# Side-chain substitutions in a minibinder against a Corynebacterium S1 family peptidase

Target, an S1 family peptidase from Corynebacterium (possibly one domain of it): MHPAVAGFDKHGNKVGITAAHCGGPGTPVASLDNTKAGRIGTVARIGYGDISVIKFNKDVQLTRNYGRVSINRLGGVIPATGQQICKTGISTGTSCGPMLAISGPMLVSHLCGSFGDSGAPVYTRGRLVGIVNGGLFNLPSCRTPLQGPLHAPTGGTAWSVIKADLDDNGGVGAGFRLP

Starting binder, 63 residues: VSFFDDWDFDFRARYGDNHLHDFRFRFIDGVFEMFDNGRLIYRFDVDDLRDDFDDWFDYLRRY

Predicted structure:
């Protein structure tokens, strides 16, 4: 499974938010950390801004922790151009860089990102501001910030867009809150 | 700020070589540029792709 932002919805479901290329509604989801657990959830729908909404099984344990970082707040701030933001991805770990711009639903940044990082949280000071989708322009992906700055900017979905989509839909994920 | 609005800013960070790098990121008149300690290291004209660039997510190399 790609990284996912986890929480509860207003219906009492356990919910994950990740990137859309995880598959359409009904697609089974498995844990990368515990492959013997089998299916841990199912894609409930594809949302606006290229996201997937996952409904987790009732026995899945949710966390606010992403590596060594805790996310304790959801949105409410749009990061300014040049502001430092961070992400925590499976492939590249935690790295930080400047927010470049928001264009429509897309948050564009100079965060280091690579294959396997889709769905990773993008945050500032413990506040979620988006999720990772992929790399922009004709530049290589970034395995580690130690490569230097010549890597693809990272595109992602702004959290304000995700929240609006979840609440407007009213189904799985509506009223999303942290665990 | 939209990615299609002009912007230009410095961003200072220390890399694993333990040296402080003074980066500059700019987007002026559709041209994206990156500088490392005053040296231009990347230039890309986003406007050259504008006709095919209807959905930013279609241009992403998916991670």
């Amino acid at each position: 499974m790609h990284p996912a932002v986890a929480g509860f919805d207003k219906h009492g479901n356990k919910v994950g938010i990740t990137a859309a290329h995880c598959g359409g509604p009904g697609t089974p989801v498995a844990s990368l950390d515990n492959t013997k657990a089998g299916r841990i959830g199912t894609v409930a729908r594809i949302g606006y801004g290229d996201i997937s909404v996952i409904k987790f099984n009732k026995d899945v344990q949710l966390t606010r922790n992403y590596g060594r970082v805790s996310i304790n707040r959801l949105g409410g701030v749009i990061p300014a151009t040049g502001q430092q933001i961070c992400k925590t991805g499976i492939s590249t770990g935690t790295s930080c860089g400047p927010m470049l711009a928001i264009s429509g639903p897309m948050l564009v940044s100079h965060l280091c990102g690579s294959f396997g990082d889709s769905g990773a949280p993008v945050y500032t000071r413990g506040r979620l501001v988006g999720i990772v989708n992929g790399g922009l322009f004709n530049l290589p992906s970034c395995r580690t910030p130690l490569q230097g700055p010549l890597h693809a900017p990272t595109g992602g979905t702004a959290w304000s867009v995700i929240k609006a989509d979840l609440d407007d839909n009213g189904g799985v994920g509506a009223g999303f809150r942290l665990p | 700020v939209s990615f299609f609005d002009d912007w230009d800013f410095d961003f200072r960070a220390r890399y694993g070589d333990n040296h402080l790098h003074d980066f500059r990121f700019r987007f002026i008149d559709g041209v994206f540029e990156m500088f490392d300690n005053g040296r231009l290291i990347y230039r890309f004209d986003v406007d050259d792709l504008r006709d095919d660039f209807d959905d930013w997510f279609d241009y992403l190399r998916r991670y």

The binder's four strands cover a largely nonpolar target surface that includes P98, L100, F137, P149 and L150. Its C-terminal loop lies along target N133 to L136, ending with binder Y63 beside target G113 to S118, while binder R62 forms a salt bridge with target D50. Residues numbered above 63 always belong to the target, and lower numbers belong to the binder unless marked otherwise.

All structures and binding outcomes here are computed, not measured. Each design is made from, and compared with, the best so far, called the working design.

## Design 1: W to V at position 7, Y to F at 42, W to L at 56

Predicted affinity falls. In the first strand, W7 rests on target T81 and L100, which the smaller valine only grazes. L56, in the C-terminal loop, keeps nonpolar contacts but cannot make the tryptophan's hydrogen bond to S103. F42, in the fourth strand, covers L139 and L150 as the tyrosine does. The starting binder remains the working design.

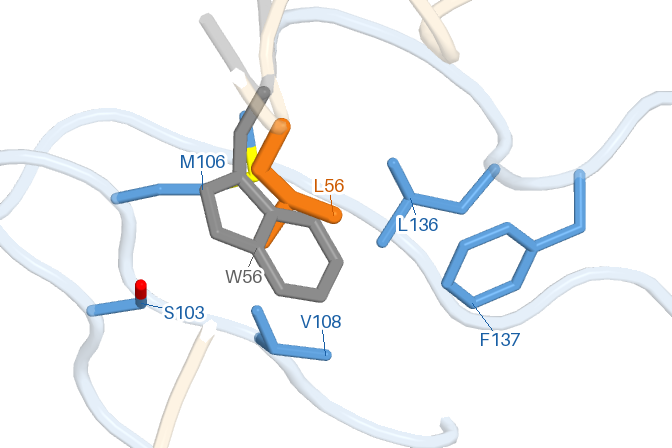
W to L at position 56 near target S103, M106 and L136, with the old side chain gray, the new one orange and target residues blue. Here and below, any dashes link polar atoms that lie close in one sampled model; the text follows the consensus of the predictions, so the two can differ.

## Design 2: M to A at position 34, F to R at 57, R to P at 62

The model rates this design less likely to bind. In the C-terminal loop, the salt bridge to target D50 passes from position 62 to R57, but the phenylalanine's broad contact with P105, M106, N133 and T157 is lost. A34, in the third strand, no longer reaches H110 or L150. A relocated charge pair probably cannot repay so much lost packing.

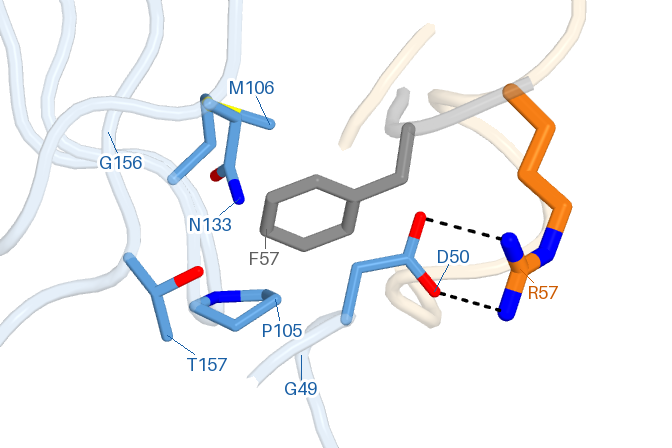
F to R at position 57, with target D50, P105, M106 and N133.

## Design 3: Y to F at position 42, F to Q at 44, F to E at 53

Predicted affinity rises, and this becomes the working design. In the fourth strand, F42 adds F137 and N138 to its contacts, while Q44 stays against F137 and hydrogen-bonds to the N138 backbone. Loop position 53, previously without a steady partner, now bonds to S103. The gain may come from giving polar target groups partners while keeping the nonpolar cover, although no single substitution can be credited.

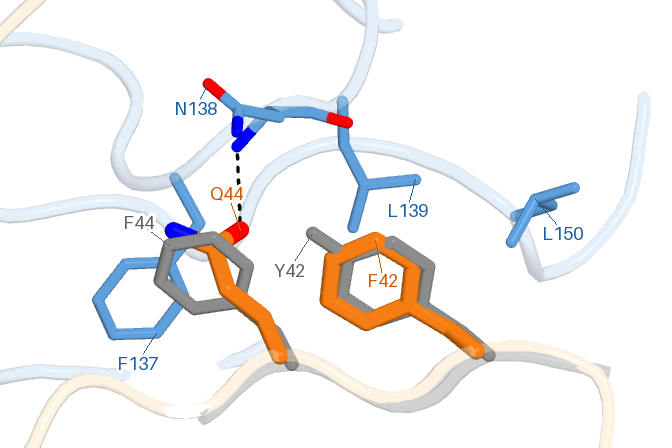
Y to F at position 42 and F to Q at 44, with target F137, N138, L139 and L150.

## Design 4: F to L at position 3, F to L at 25, L to E at 60

Predicted affinity falls sharply. L60 fits against M106 and the N133 to L136 stretch. Glutamate gains a backbone hydrogen bond there, but loses M106 and brings a negative charge close to target D50, a plausible source of repulsion. L25, in the second strand, gives up P98 and L100, and L3, in the N-terminal loop, loses the ring's contacts with A101, V108 and F137.

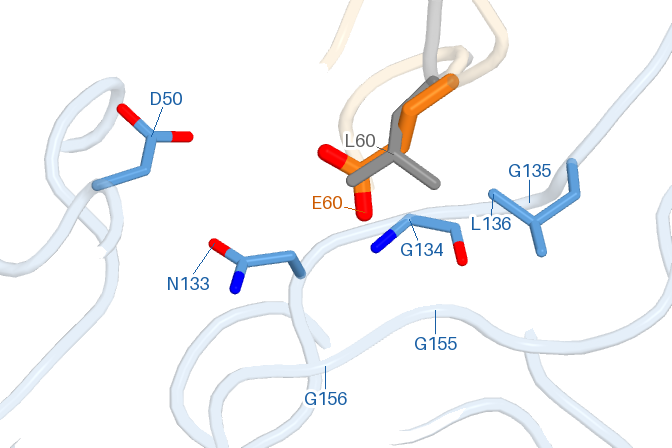
L to E at position 60, with target D50 and N133 to L136.

## Design 5: F to Y at position 3, L to I at 49, E to Q at 53

Binding is less likely, by the model. Y3 leaves the nonpolar patch that F3 occupies and only brushes S103, and V1 loses its backbone bonds to the target. Q53 lacks the glutamate's hydrogen bond to S103. Loop position 49 has little contact in either form, so the other two changes are the likelier causes.

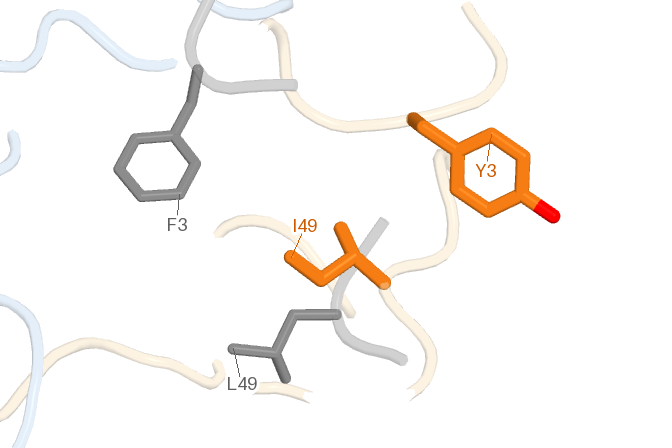
F to Y at position 3 and L to I at 49, with the old binder laid onto the new pose and no target residue close enough to draw.

## Design 6: G to R at position 16, F to E at 23, E to Q at 53

Predicted affinity drops steeply, and the model cannot place the binder reliably, so new contacts are unknown. In the working design, loop residue G16 lies close to P145 and L146, second-strand F23 rests on P149, and E53 bonds to S103. Putting charged side chains beside these nonpolar residues may be the problem.

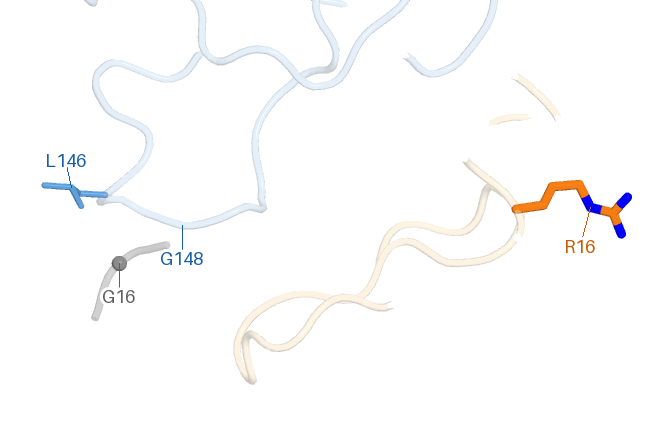
G to R at position 16, laid onto the earlier design's pose, with target L146 and G148.

## Design 7: F to L at position 3, D to P at 5, F to V at 9

This design is more likely to bind, by the model, and becomes the working design. P5 rests on S103, where the aspartate has no steady contact, and proline may stiffen the N-terminal loop. L3 and first-strand V9 both touch less than the rings they replace, although V9 keeps T81 and L100. Elsewhere, Y15 gains a hydrogen bond to H110 and F27 meets F137, so the benefit may lie in how the whole binder settles.

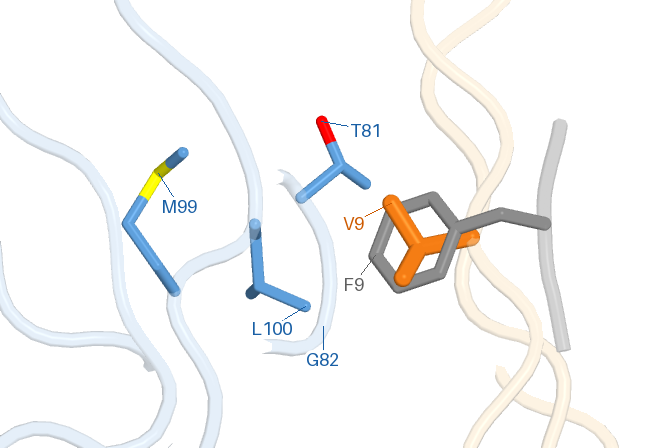
F to V at position 9, with the old binder laid onto the new pose, beside target T81, G82 and L100.

## Design 8: F to W at position 4, Y to R at 15, D to N at 54

Predicted affinity declines. In the loop after the first strand, R15 still hydrogen-bonds to H110, but loses the tyrosine's packing on that residue and its backbone bond to G148. A flat ring may suit this spot better than a flexible, charged chain. W4 makes only glancing contact, and position 54 has no steady partner in either form.

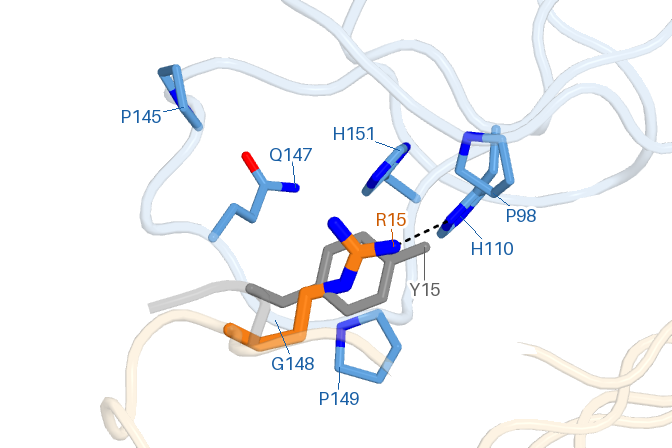
Y to R at position 15, with target H110, G148 and P149.

## Design 9: F to D at position 23, L to M at 60, R to Q at 61

The model makes binding much less likely, and the binder shifts on the target. D23 loses P149, whose nonpolar ring offers a carboxylate little. M60 no longer touches M106 or G155, and Q61 lacks the arginine's hydrogen bonds to the F137 and L139 backbone. P5, W7 and V9 also lose contacts, suggesting that the disturbance spreads across the interface.

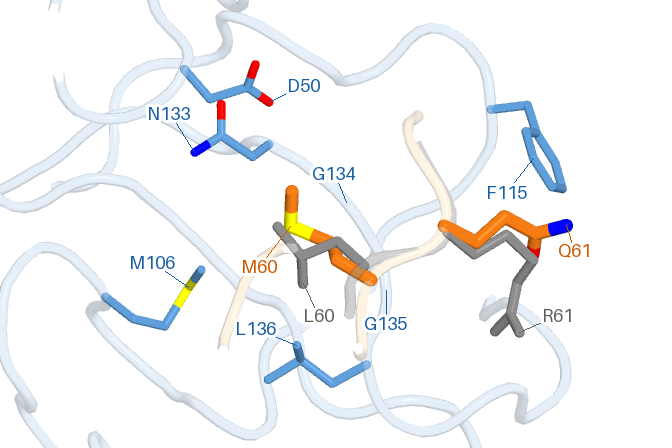
L to M at position 60 and R to Q at 61, with target M106, F115 and N133 to L136.

## Design 10: Y to F at position 15, F to M at 25, F to G at 32

Predicted affinity falls heavily, with no trustworthy placement of the binder. The substitutions remove a hydroxyl at H110, a ring on L100 and H110, and a third-strand ring on F137 and P153. Glycine also tends to destabilize strands, so the fold itself may suffer.

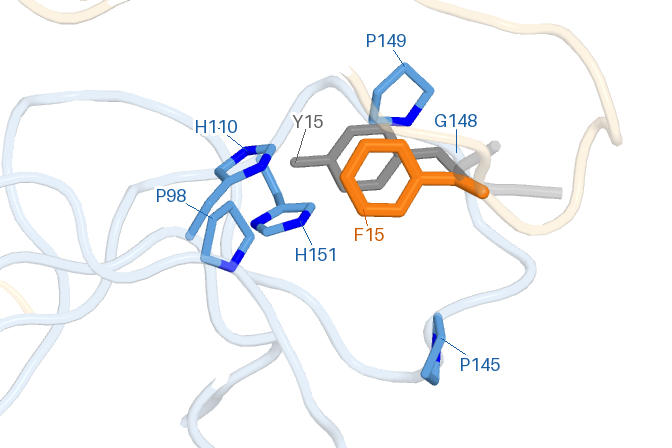
Y to F at position 15, with target H110, G148 and P149.

## Design 11: F to L at position 11, F to L at 32, L to A at 60

By the model, this design is less likely to bind. A60 touches only G134, leaving the space by M106, N133 and L136 unfilled. L32 keeps F137 but loses P153, while first-strand L11 still meets P98. Reduced nonpolar packing at 32 and 60 is a reasonable explanation.

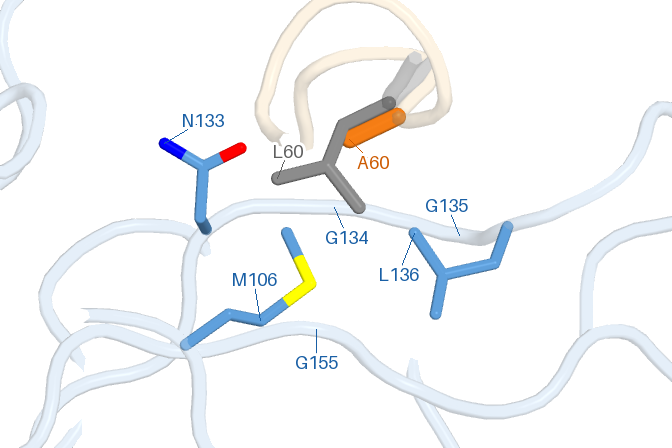
L to A at position 60, with target M106, N133, G134 and L136.

## Design 12: W to V at position 7, Y to F at 15, I to V at 41

A large fall in predicted affinity follows. F15 stays on G148 and P149 but loses H110, having no hydroxyl to offer it. V7 gives up A101, and V41, in the fourth strand, leaves P149 and scarcely reaches L150. Each change is modest, but the losses may add up, especially around H110 and P149.

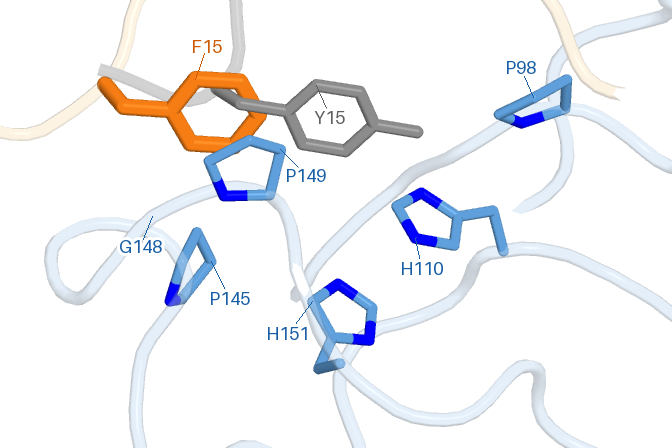
Y to F at position 15, with target P98, H110 and P149.

## Design 13: V to Y at position 9, G to I at 16, I to W at 41

Binding becomes far less likely in the model. The larger side chains do find partners: Y9 meets G82 and P98, I16 meets L146, and W41 retains L150. However, position 41 loses P149, F11 loses P98, and Y15 loses its bond to H110. The added bulk may displace neighbors from better positions.

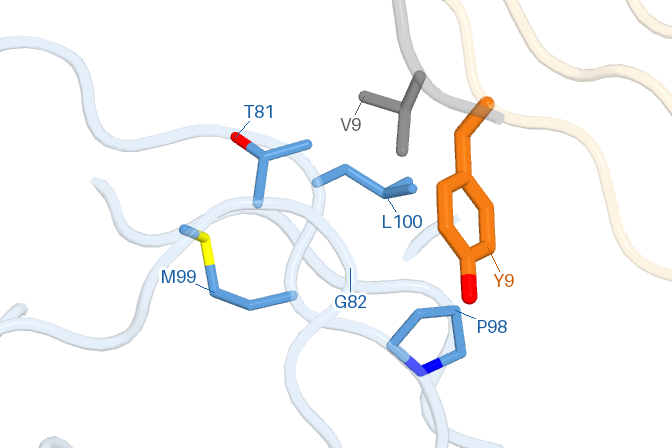
V to Y at position 9, with target G82, P98 and L100.

## Design 14: F to V at position 11, Y to A at 15, F to M at 32

Predicted affinity is lower. A15 abandons H110, G148 and P149, whereas V11 and M32 keep their predecessors' partners. The missing tyrosine is the most evident loss, although the contacts do not explain why the fall is smaller than in design 12.

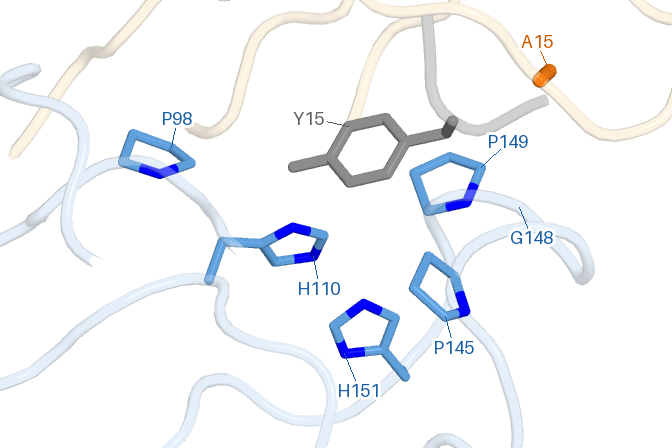
Y to A at position 15, with target H110, G148 and P149.

## Design 15: V to M at position 9, G to M at 16, Y to S at 63

Predicted affinity falls steeply, and the binder's position is too uncertain to read contacts. In the working design, Y63 nestles among F115, G134, G135 and S141 and hydrogen-bonds to the G113 backbone. Serine is too short to fill that space. The methionines also add bulk near L100 and L146, so the cause is not isolated.

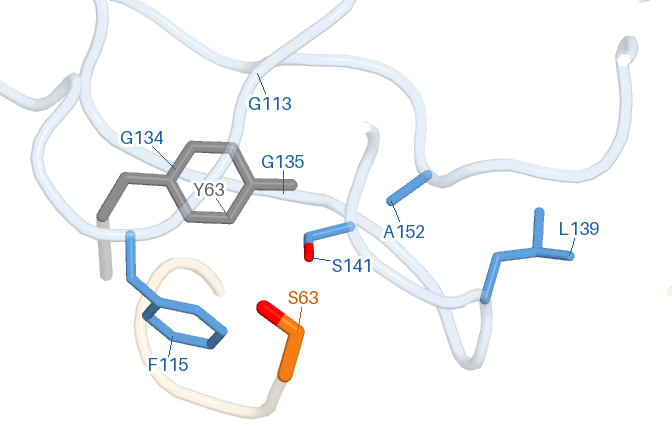
Y to S at position 63, laid onto the earlier design's pose, with target G113, F115, G135 and S141.

## Design 16: F to Y at position 11, F to L at 23, W to L at 56

Predicted affinity rises, making this the working design. Y11 keeps its ring on P98, extends to G97 and hydrogen-bonds to Q84, a polar partner that phenylalanine cannot satisfy. L23 preserves the nonpolar contact with P149, and L56 rests on S103 and M106. Y15 loses its bond to H110, so that bond appears dispensable here. Leucine at 56 also features in the less favorable design 1, so its own contribution is unclear.

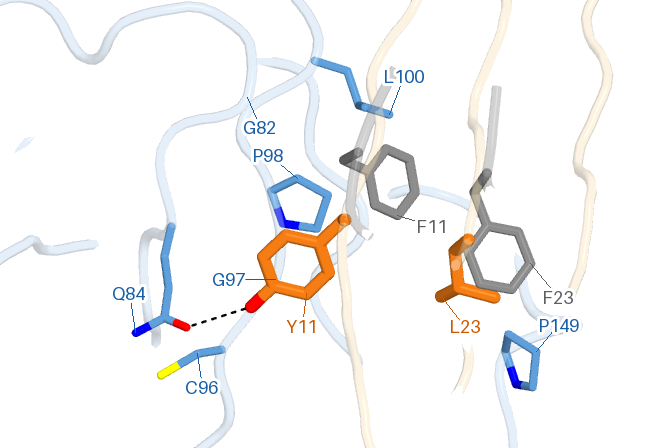
F to Y at position 11 and F to L at 23, with target Q84, G97, P98 and P149.

## Design 17: H to R at position 19, I to V at 41, Y to F at 59

The model finds binding less likely. Loop position 19 stays away from the target, V41 still meets L150, and F59, like the tyrosine, only skims G135. P5, W7 and V9 each lose some contact, but the local changes do not clearly account for the result.

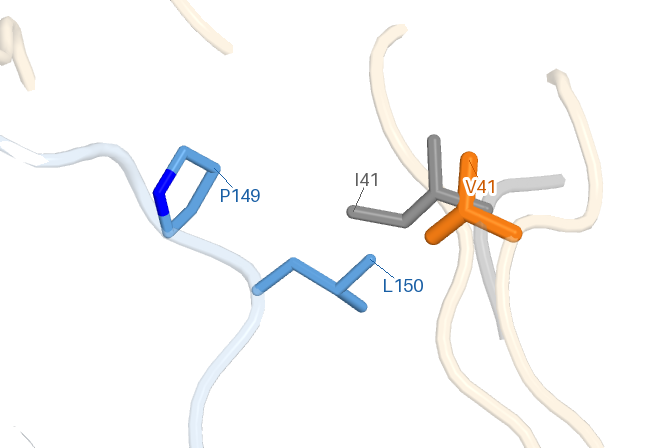
I to V at position 41, with target P149 and L150.

## Design 18: I to F at position 41, F to G at 42, L to F at 56

Predicted affinity decreases. G42 nearly empties the site at N138, L139 and L150, which F41 covers only in part. F56 reaches V108 and L136, while F4 loses S103, L136 and F137, perhaps because the rings compete for space.

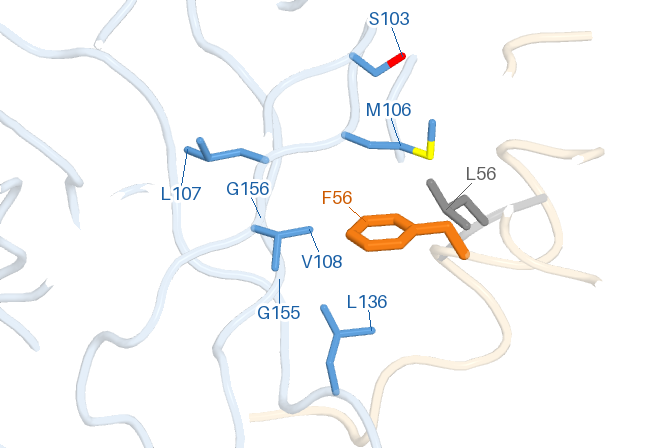
L to F at position 56, with target S103, M106, V108 and L136.

## The final design

Design 16 is the best overall, carrying the substitutions of designs 3, 7 and 16. The model places it confidently and rates it far more likely to bind than the starting binder.

Final sequence: VSLFPDWDVDYRARYGDNHLHDLRFRFIDGVFEMFDNGRLIFRQDVDDLRDDEDDLFDYLRRY

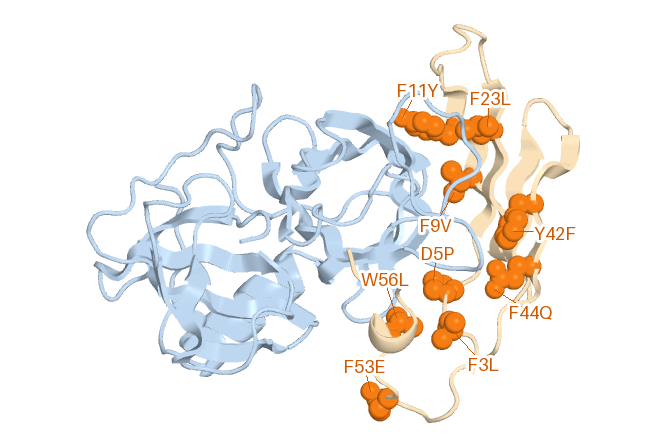
The final complex, with the target pale blue, the binder pale orange and side chains that differ from the start as orange spheres.

## What the predictions favor for this target

Because substitutions come in groups, each preference is an inference. The predictions favor a C-terminal loop that keeps F57 against P105 and M106, L60 between M106 and L136, R61 bonded to the target backbone, R62 paired with target D50, and Y63 beside F115.

Across the strands they favor nonpolar cover: W7 and a compact V9 on L100, F25 on P98 and L100, F32 on F137 and P153, M34 on H110, and I41 and F42 on L150. The P149 region appears to suit tyrosine at 15 and leucine or phenylalanine at 23. Polar groups fit where a partner is available, as with Y11 at Q84 and Q44 at the N138 backbone. The N-terminal loop is more adaptable, accepting L3 and P5 near S103.

The predictions disfavor acidic residues at 23 or 60, any of the tested side chains in place of G16, and cutting the packing residues at 15, 32, 34, 42, 60 or 63 down to glycine, alanine or serine.